# Fitting a helix to aromatic rings and acidic side chains

A surface that mixes oily and charged groups asks two things of a binder: cover the nonpolar side chains, and leave nearby charges with either water or a partner. This site on a response regulator receiver protein poses that problem, with tyrosine, phenylalanine and leucine set among aspartates and glutamates, largely on loops.

The target sequence: MSNINILLVEDDRLNRELISDFLNPHGYNIINAEDGFEALEKLEDYYVDLILLDIQLPQMNGLEFIYKLKNNFLFTDIPVVALTAHAMLGDKKKFIDAGCDGYIPKPINVDVFESQVKQHLKNSEMVSVLQ

The starting design, a 65-residue minibinder: PPSKEEILRFFREEYRGKPLEERLRLGAKYFRIFRRKARRNAGNPRLRDMYGEVADQLLIRAAEN

The predicted pose of the binder on its target:
């Protein structure tokens, strides 16, 4: 049994359910949050291996959430992967500068989504090997 | 980066007043967090070892009365 915990920050219930229903059978434990405030509360309660973050959150924008996360000694090491509309990534540099570790374009491609998530988990571990 | 003693002092408040079951859950979480910090500092043996010791101590202290 996998104990990989993924925090999914997404305000759309159908999107949360689709992503959870897809990832759960692959052994991921999905912790759901509807916005950045709930996400921070979940981080106080759970160990999290990776954050999937919808950049367009209604109450706290994604940049503010990334900033709070990366300035917290306990959470700064958690990889953050943005879920965002494709070519509208004109702001990619500012998300990377804020500490975002990668992105996965929406709409989610169910054929490759799990491998994208797995790859970001693996990339996170490789970055920590050497300086 | 803060010292082992500074980290442990800071997290003592996190356990204060909580029932044992909650402290054990928090201890397991903190153990994983600091083990990850140790791995991310594999190139710095002093920090790697310090974070590994913190991880162990936060787990042990979660079980103390």
């Amino acid at each position: 049994m996998s104990n990989i915990n993924i925090l999914l920050v997404e305000d759309d219930r159908l999107n949360r359910e689709l992503i959870s229903d897809f990832l759960n059978p692959h052994g991921y434990n999905i912790i759901n949050a509807e916005d950045g405030f709930e996400a921070l509360e979940k981080l106080e309660d759970y160990y999290v291996d990776l954050i999937l973050l919808d950049i367009q959150l209604p109450q706290m924008n994604g940049l503010e959430f990334i900033y709070k996360l990366k300035n917290n000694f306990l959470f700064t090491d958690i990889p953050v992967v943005a879920l965002t509309a494709h070519a509208m990534l004109g702001d990619k540099k500012k998300f990377i500068d804020a500490g975002c570790d990668g992105y996965i374009p929406k709409p989610i491609n169910v054929d490759v989504f799990e491998s994208q998530v797995k790859q970001h988990l693996k990339n996170s571990e490789m970055v920590s090997v050497l300086q | 980066p803060p010292s082992k003693e500074e980290i442990l002092r800071f997290f003592r408040e996190e356990y204060r007043g909580k029932p044992l079951e909650e402290r054990l859950r928090l201890g397991a979480k903190y153990f994983r967090i600091f083990r990850r910090k140790a791995r991310r500092n594999a190139g710095n043996p002093r920090l790697r070892d310090m974070y590994g010791e913190v991880a162990d101590q936060l787990l042990i202290r979660a079980a103390e009365n």

All structures and outcomes here are computed rather than measured, so real binding may differ.

The binder's second helix makes most of the contacts. It runs past the target's Glu44 to Tyr47, across the loop carrying Phe73, Leu74 and Asp77, and on to the helix bearing Ser124 and Ser128. Each trial makes one substitution in the best design so far and is judged against it.

## Around the target's aromatic loops

What is the binding outcome of Y51V? A large predicted reduction. Tyr51, on the binder's third helix, rests against the target's Phe73, and with valine there the binder cannot be placed reliably on the target. Valine is also hydrophobic, but it is probably too short to reach the ring that tyrosine meets.

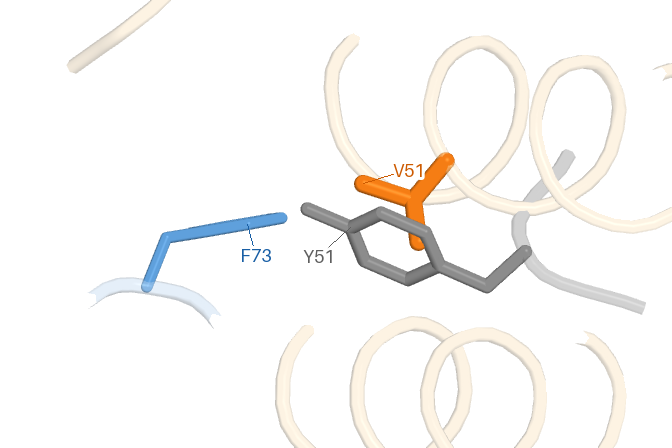
Y51V beside the target's Phe73, with the old side chain in gray, the new one in orange and the target in blue. The close-ups each come from a single predicted structure, whose polar contacts are dashed; some don't hold up in repeat predictions, and the text doesn't count them.

Is K29F something I'd regret ordering? Not really; predicted binding is about the same. Lys29, on the binder's second helix, hydrogen bonds to the backbone of the target's Leu43 and Glu44 and lies against Glu44, Tyr46 and Tyr47. Phenylalanine keeps that packing without the hydrogen bonds, and the binder's Arg40 gains packing against the target's Ser124. The trade appears even, so lysine stays for now.

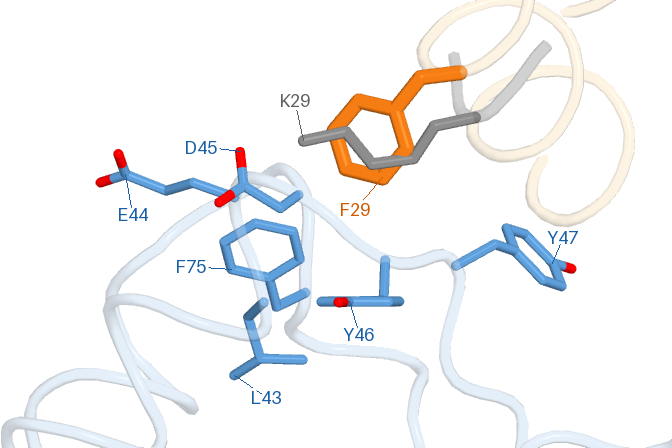
K29F with the target's Leu43 to Tyr47 and Phe75.

What does R36E do to the interaction with the target? It is predicted to loosen it greatly. The binder's Arg36 sits at the center of the interface, lying against the target's Tyr47 and Asp77 and hydrogen bonding to Tyr47 and the backbone of Val48. The glutamate variant yields no dependable model of the complex. Glutamate cannot donate hydrogen bonds as arginine does, and its negative charge is probably unwelcome beside Asp77.

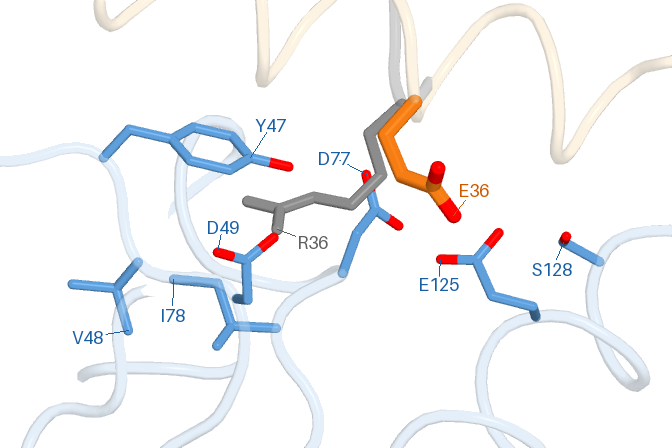
R36E laid onto the earlier design's pose, with target residues including Tyr47, Val48, Asp49 and Asp77.

Would the binder bind better or worse after R40P? Worse, according to the prediction. One turn further along the second helix, Arg40 forms a salt bridge with the target's Asp77, touches Ser128 and hydrogen bonds to the backbone of Ser124. With proline, the binder's placement becomes uncertain. Proline removes the charged side chain and also tends to disrupt a helix, and either could be responsible.

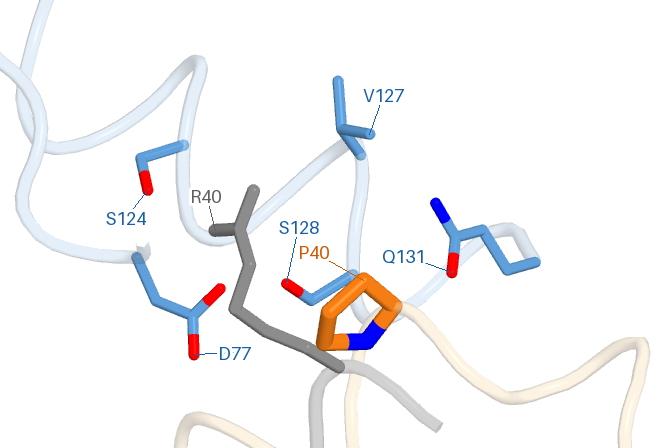
R40P with the target's Asp77, Ser124, Val127, Ser128 and Gln131.

## Behind the interface and along its rim

How does binding come out with L58A? An improvement is predicted. Neither leucine nor alanine at this third-helix position keeps a contact with the target. The visible change is on the binder's first helix, where Phe10 replaces Phe11 against the target's Leu74. A smaller side chain may let the helices settle differently, though the contacts do not establish that. L58A is carried forward in the best design so far.

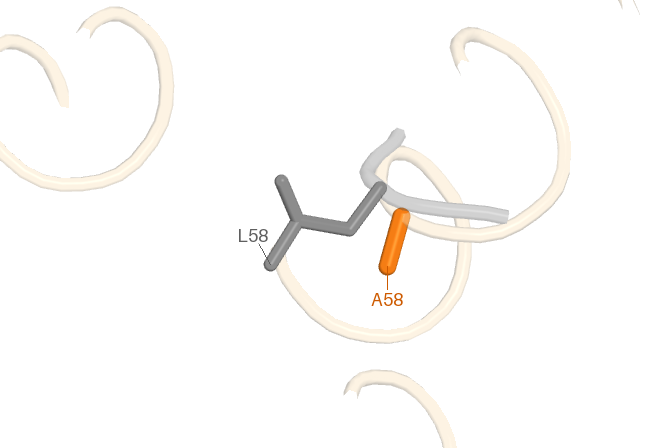
L58A, with no target residue close enough to be drawn.

Would I regret ordering R39S? Probably; predicted binding gets much worse. Arg39, on the binder's second helix, forms a salt bridge with the target's Glu125, whereas serine makes no lasting contact. The binder's Arg25 and Arg40 also lose their hydrogen bonds to the target's backbone at Asp45 and Ser124. Losses so far apart suggest that the whole helix sits differently without this arginine.

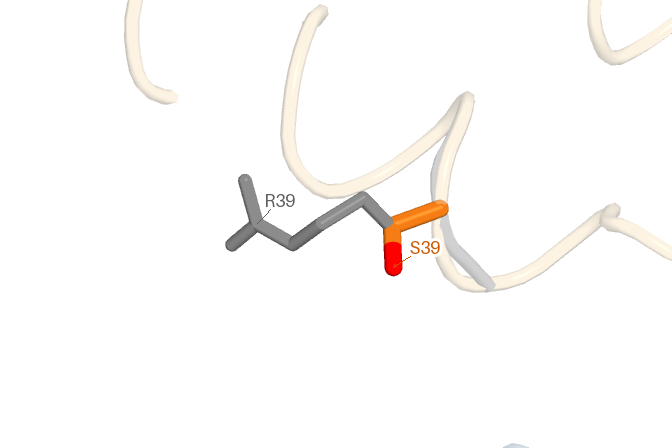
R39S, with the old binder laid onto the new pose and no target residue near enough to show.

What does Y15F do to the interaction? Nothing notable; it is expected to hold. The substitution removes a hydroxyl from a ring on the binder's first helix, and neither version engages the target consistently. The hydroxyl seems dispensable, but removing it brings no gain, so Tyr15 stays.

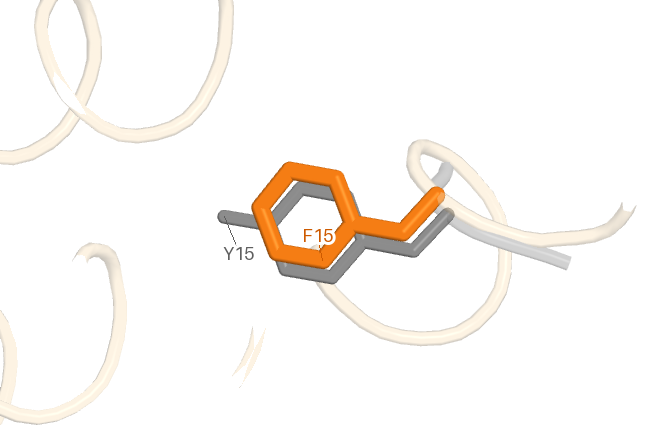
Y15F, with no target residue within drawing distance.

Is binding better or worse after N44S? Neither; it is predicted to be similar. The binder's Asn44 lies in the loop between its second and third helices and has no stable target contact, nor does the serine that replaces it. This loop apparently accepts either small polar residue, and asparagine is retained.

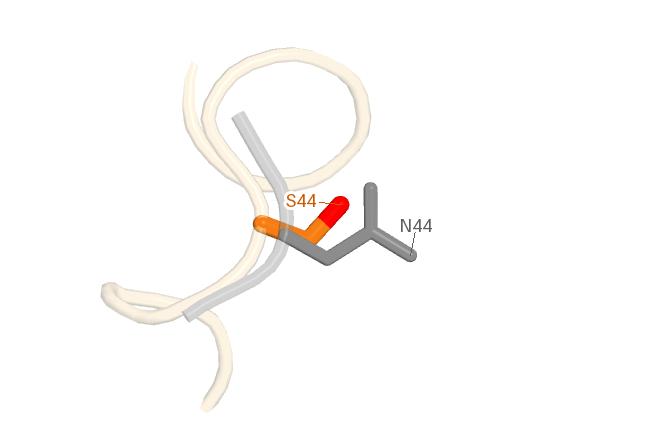
N44S, with no target residue close enough to appear.

What is the outcome for binding of G43S? No meaningful shift is predicted. Gly43, in the same binder loop, only grazes the target's Gln131, and serine does no more. The added hydroxyl finds no hydrogen bond on the target, and the substitution is set aside.

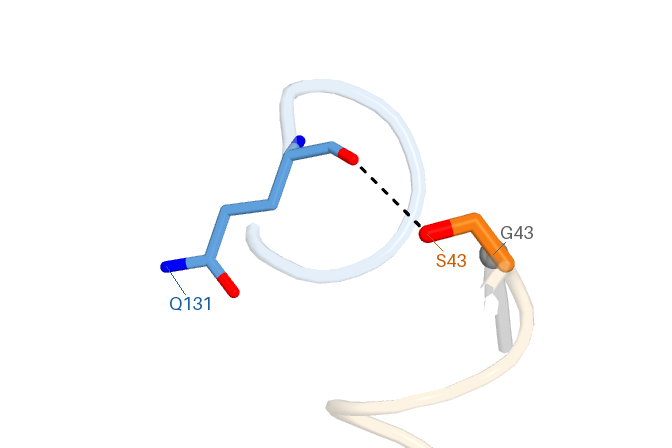
G43S near the target's Gln131.

## The second helix and its surroundings

Is K37R an order I'd regret? Probably; modelled binding falls sharply. The binder's Lys37 lies against the target's Phe73, hydrogen bonds to its backbone and forms a salt bridge with Asp77. Arginine keeps both polar links but loses the packing. Around it, the binder's Tyr51 and Arg36 stop packing against the target's Phe73 and Asp77, respectively, while the binder's Phe10 meets Phe73 and its Tyr30 meets Leu74. The bulkier tip seems to rearrange a closely fitted patch, even though the charge is unchanged.

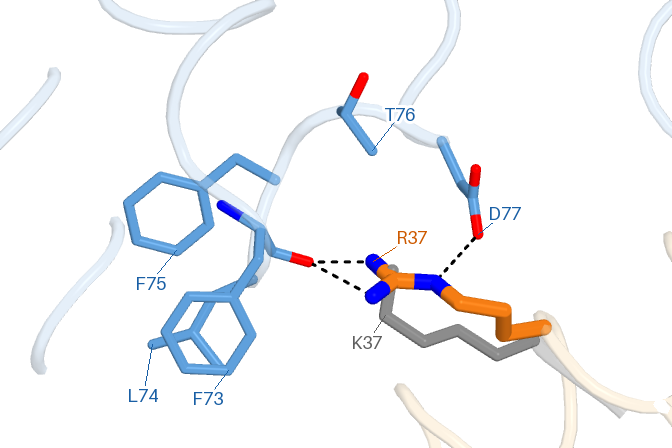
K37R with the target's Phe73 to Asp77.

What does K29I do to the interaction with the target? It is predicted to tighten it. In the best design so far, the binder's Lys29 hydrogen bonds to the backbone of the target's Glu44 and touches Glu44, Tyr46 and Tyr47. Isoleucine instead sits against Asp45 and Tyr46. It may cover this spot without the cost of pulling a charge partly out of water. Phenylalanine brought no gain in the starting design, so shape probably matters as well as hydrophobicity. K29I is kept alongside L58A.

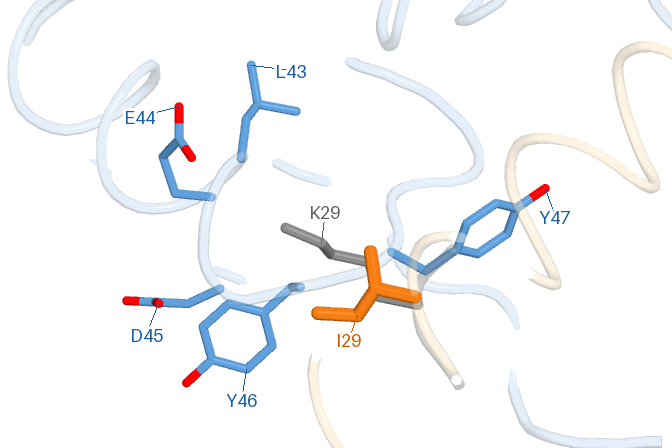
K29I with the target's Leu43 to Tyr47.

Would the binder do better or worse with A28E? Neither; computed binding is similar. Although Ala28 is next to Ile29 in the binder, neighboring side chains on a helix point about 100 degrees apart. Neither alanine nor glutamate holds a target contact here, which may be why an extra negative charge is tolerated. Ala28 stays.

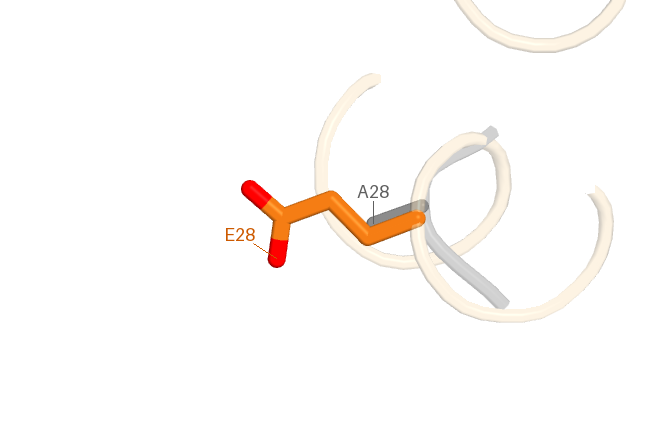
A28E, with no target residue near enough to draw.

What is the binding outcome of D56R? No meaningful change is expected. This reverses a charge on the binder's third helix, where neither residue has a regular partner on the target. The binder's Arg40 loses a hydrogen bond to the target's Ser124 at little apparent cost. Simply adding positive charge does not seem to help against this acidic site, and Asp56 is retained.

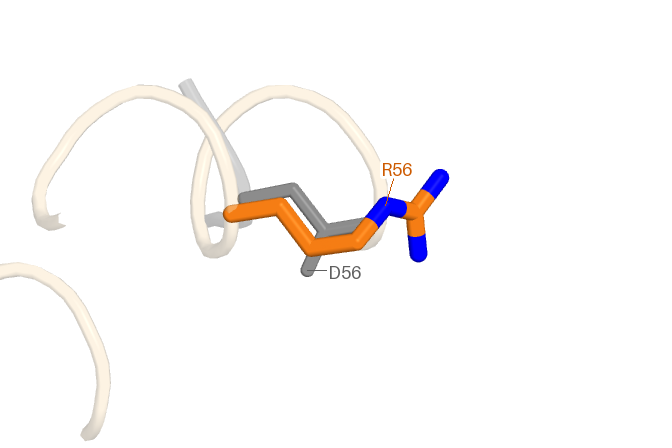
D56R, with no target residue close enough to show.

Would I regret ordering I29R? Probably; predicted binding is far worse. Arginine at binder position 29 keeps isoleucine's contacts with the target's Asp45 and Tyr46. It adds packing and a salt bridge with Glu44, plus hydrogen bonds to the backbone of Leu43 and Glu44. These richer contacts do not explain the result. One possibility is that they fail to repay the cost of immobilizing a long charged side chain and stripping away its water. Ile29 stays.

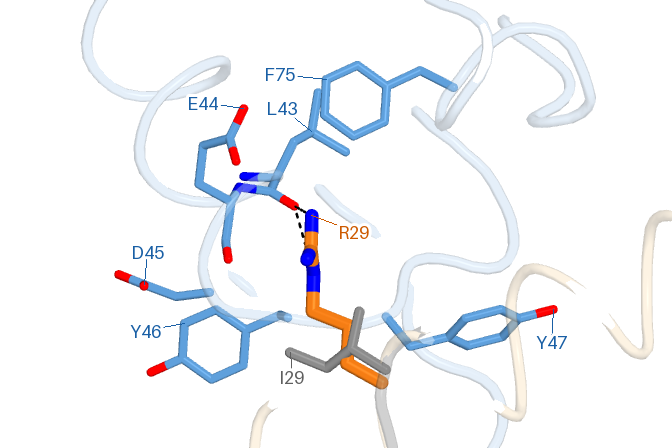
I29R with the target's Leu43 to Tyr47 and Phe75.

## The two target loops and their flanks

How does G43A affect the interaction? In the prediction, it holds much as before. Alanine's methyl group turns the binder loop's glancing touch on the target's Gln131 into a packing contact. Gln131 is the last residue of the target chain and may be too mobile to offer much grip. Gly43 is retained.

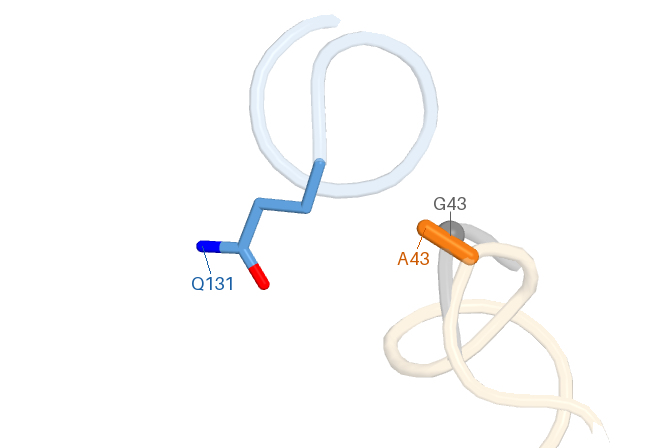
G43A beside the target's Gln131.

Would binding be better or worse after R32T? Much worse, by the prediction. Arg32, on the binder's second helix, lies against the target's Tyr47 and hydrogen bonds to Ser2. Threonine keeps only the Tyr47 contact. One turn away, the binder's Arg36 gives up its packing against Tyr47 and its bond to the Val48 backbone, gaining hydrogen bonds to the target's Ser124 and the backbone of Asp77. Part of Arg32's value may therefore lie in keeping its neighbor in place.

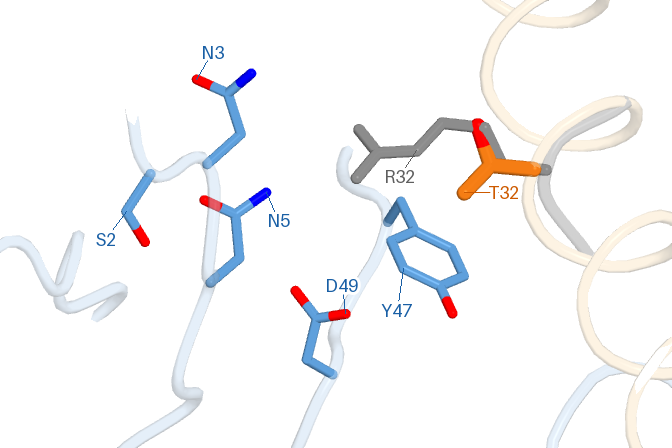
R32T with the target's Ser2, Asn3, Asn5, Tyr47 and Asp49.

How does binding fare with K37M? A large reduction is predicted. Methionine resembles the binder's Lys37 in shape but lacks its charged tip. It loses the salt bridge to the target's Asp77 and the hydrogen bonds to Thr76 and the Phe73 backbone, and it packs against Leu74 instead of Phe73. As with K37R, the binder's Tyr51 leaves Phe73 while its Phe10 and Tyr30 gain contacts on this loop. The two trials suggest that the position needs both lysine's charge and its slender shape.

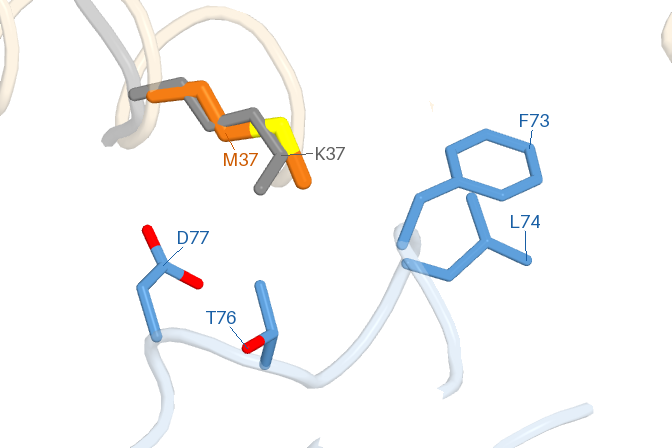
K37M with the target's Phe73, Leu74, Thr76 and Asp77.

Is P1Q something I'd regret ordering? Not really; binding is predicted to be essentially unchanged. The binder's first residue only brushes the target's Phe73, whether it is proline or glutamine. Chain ends are often flexible, which could account for the indifference, and Pro1 stays.

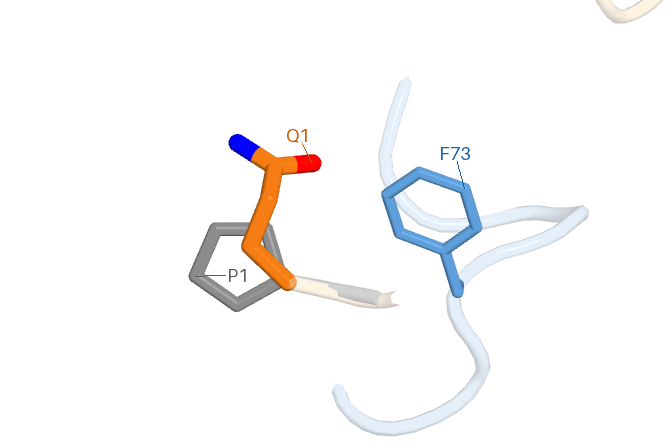
P1Q near the target's Phe73.

What does R32I do to the interaction? It is expected to loosen it severely. Isoleucine at binder position 32 still touches the target's Tyr47 but cannot hydrogen bond to Ser2. The binder's Arg36 changes partners just as it does with R32T. A polar and a nonpolar replacement thus behave alike, which points to arginine's reach and charged tip, although both also branch close to the backbone and that could contribute.

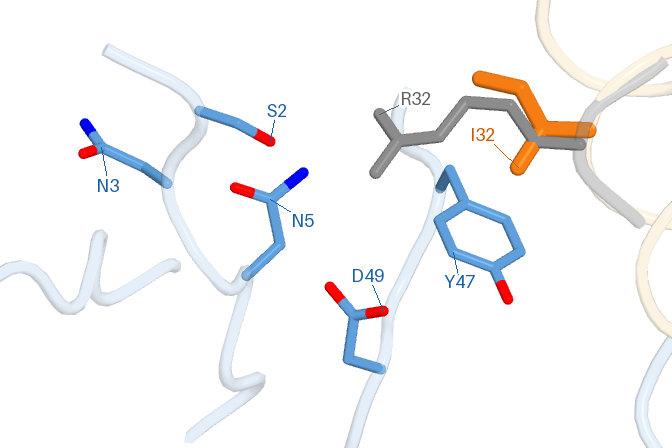
R32I with the target's Ser2, Asn3, Asn5, Tyr47 and Asp49.

## The interface as a whole

The best design overall is K29I+L58A, which has a confidently modelled interface and is predicted to bind far better than the starting design.

Its sequence: PPSKEEILRFFREEYRGKPLEERLRLGAIYFRIFRRKARRNAGNPRLRDMYGEVADQALIRAAEN

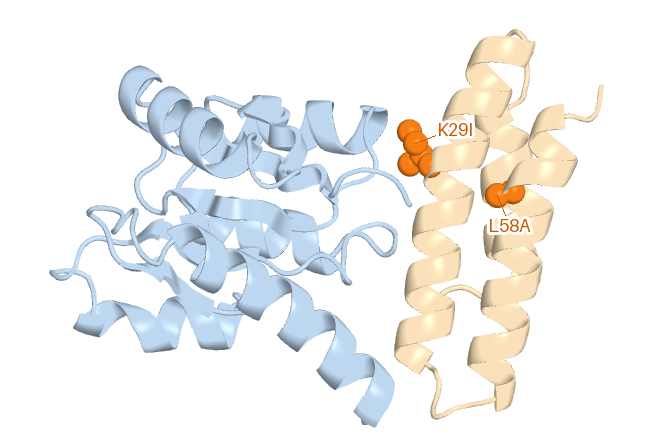
The final complex, with the target in pale blue, the binder in pale orange and the side chains of K29I+L58A as orange spheres.

The predictions favor a second helix that presents long, positively charged side chains at particular places. The binder's Arg32 and Arg36 meet the target's Tyr47, while its Lys37 and Arg40 gather around Asp77. The binder's Arg39 is also favored over serine, although its salt bridge is not among the final design's contacts. Position 37 appears especially selective, preferring lysine to both arginine and methionine.

They also favor well-fitted nonpolar cover. Isoleucine is the best residue tried at binder position 29, against the target's Asp45 and Tyr46, and the large ring of Tyr51 suits the target's Phe73. The binder's Pro2, Phe10, Ile33 and Phe34 complete the packing around the target's Phe73 and Leu74, though no trial tests them directly. Away from the contact surface, alanine is preferred to leucine at binder position 58, while positions 1, 15, 28, 43, 44 and 56 tolerate the substitutions tried.

The computed results argue against giving the binder an acid at 36, a proline at 40, an arginine at 29, or a short branched residue at 32 or 51. They favor matching each side chain's shape and charge to its own patch of the target over simply adding positive charge or more contacts.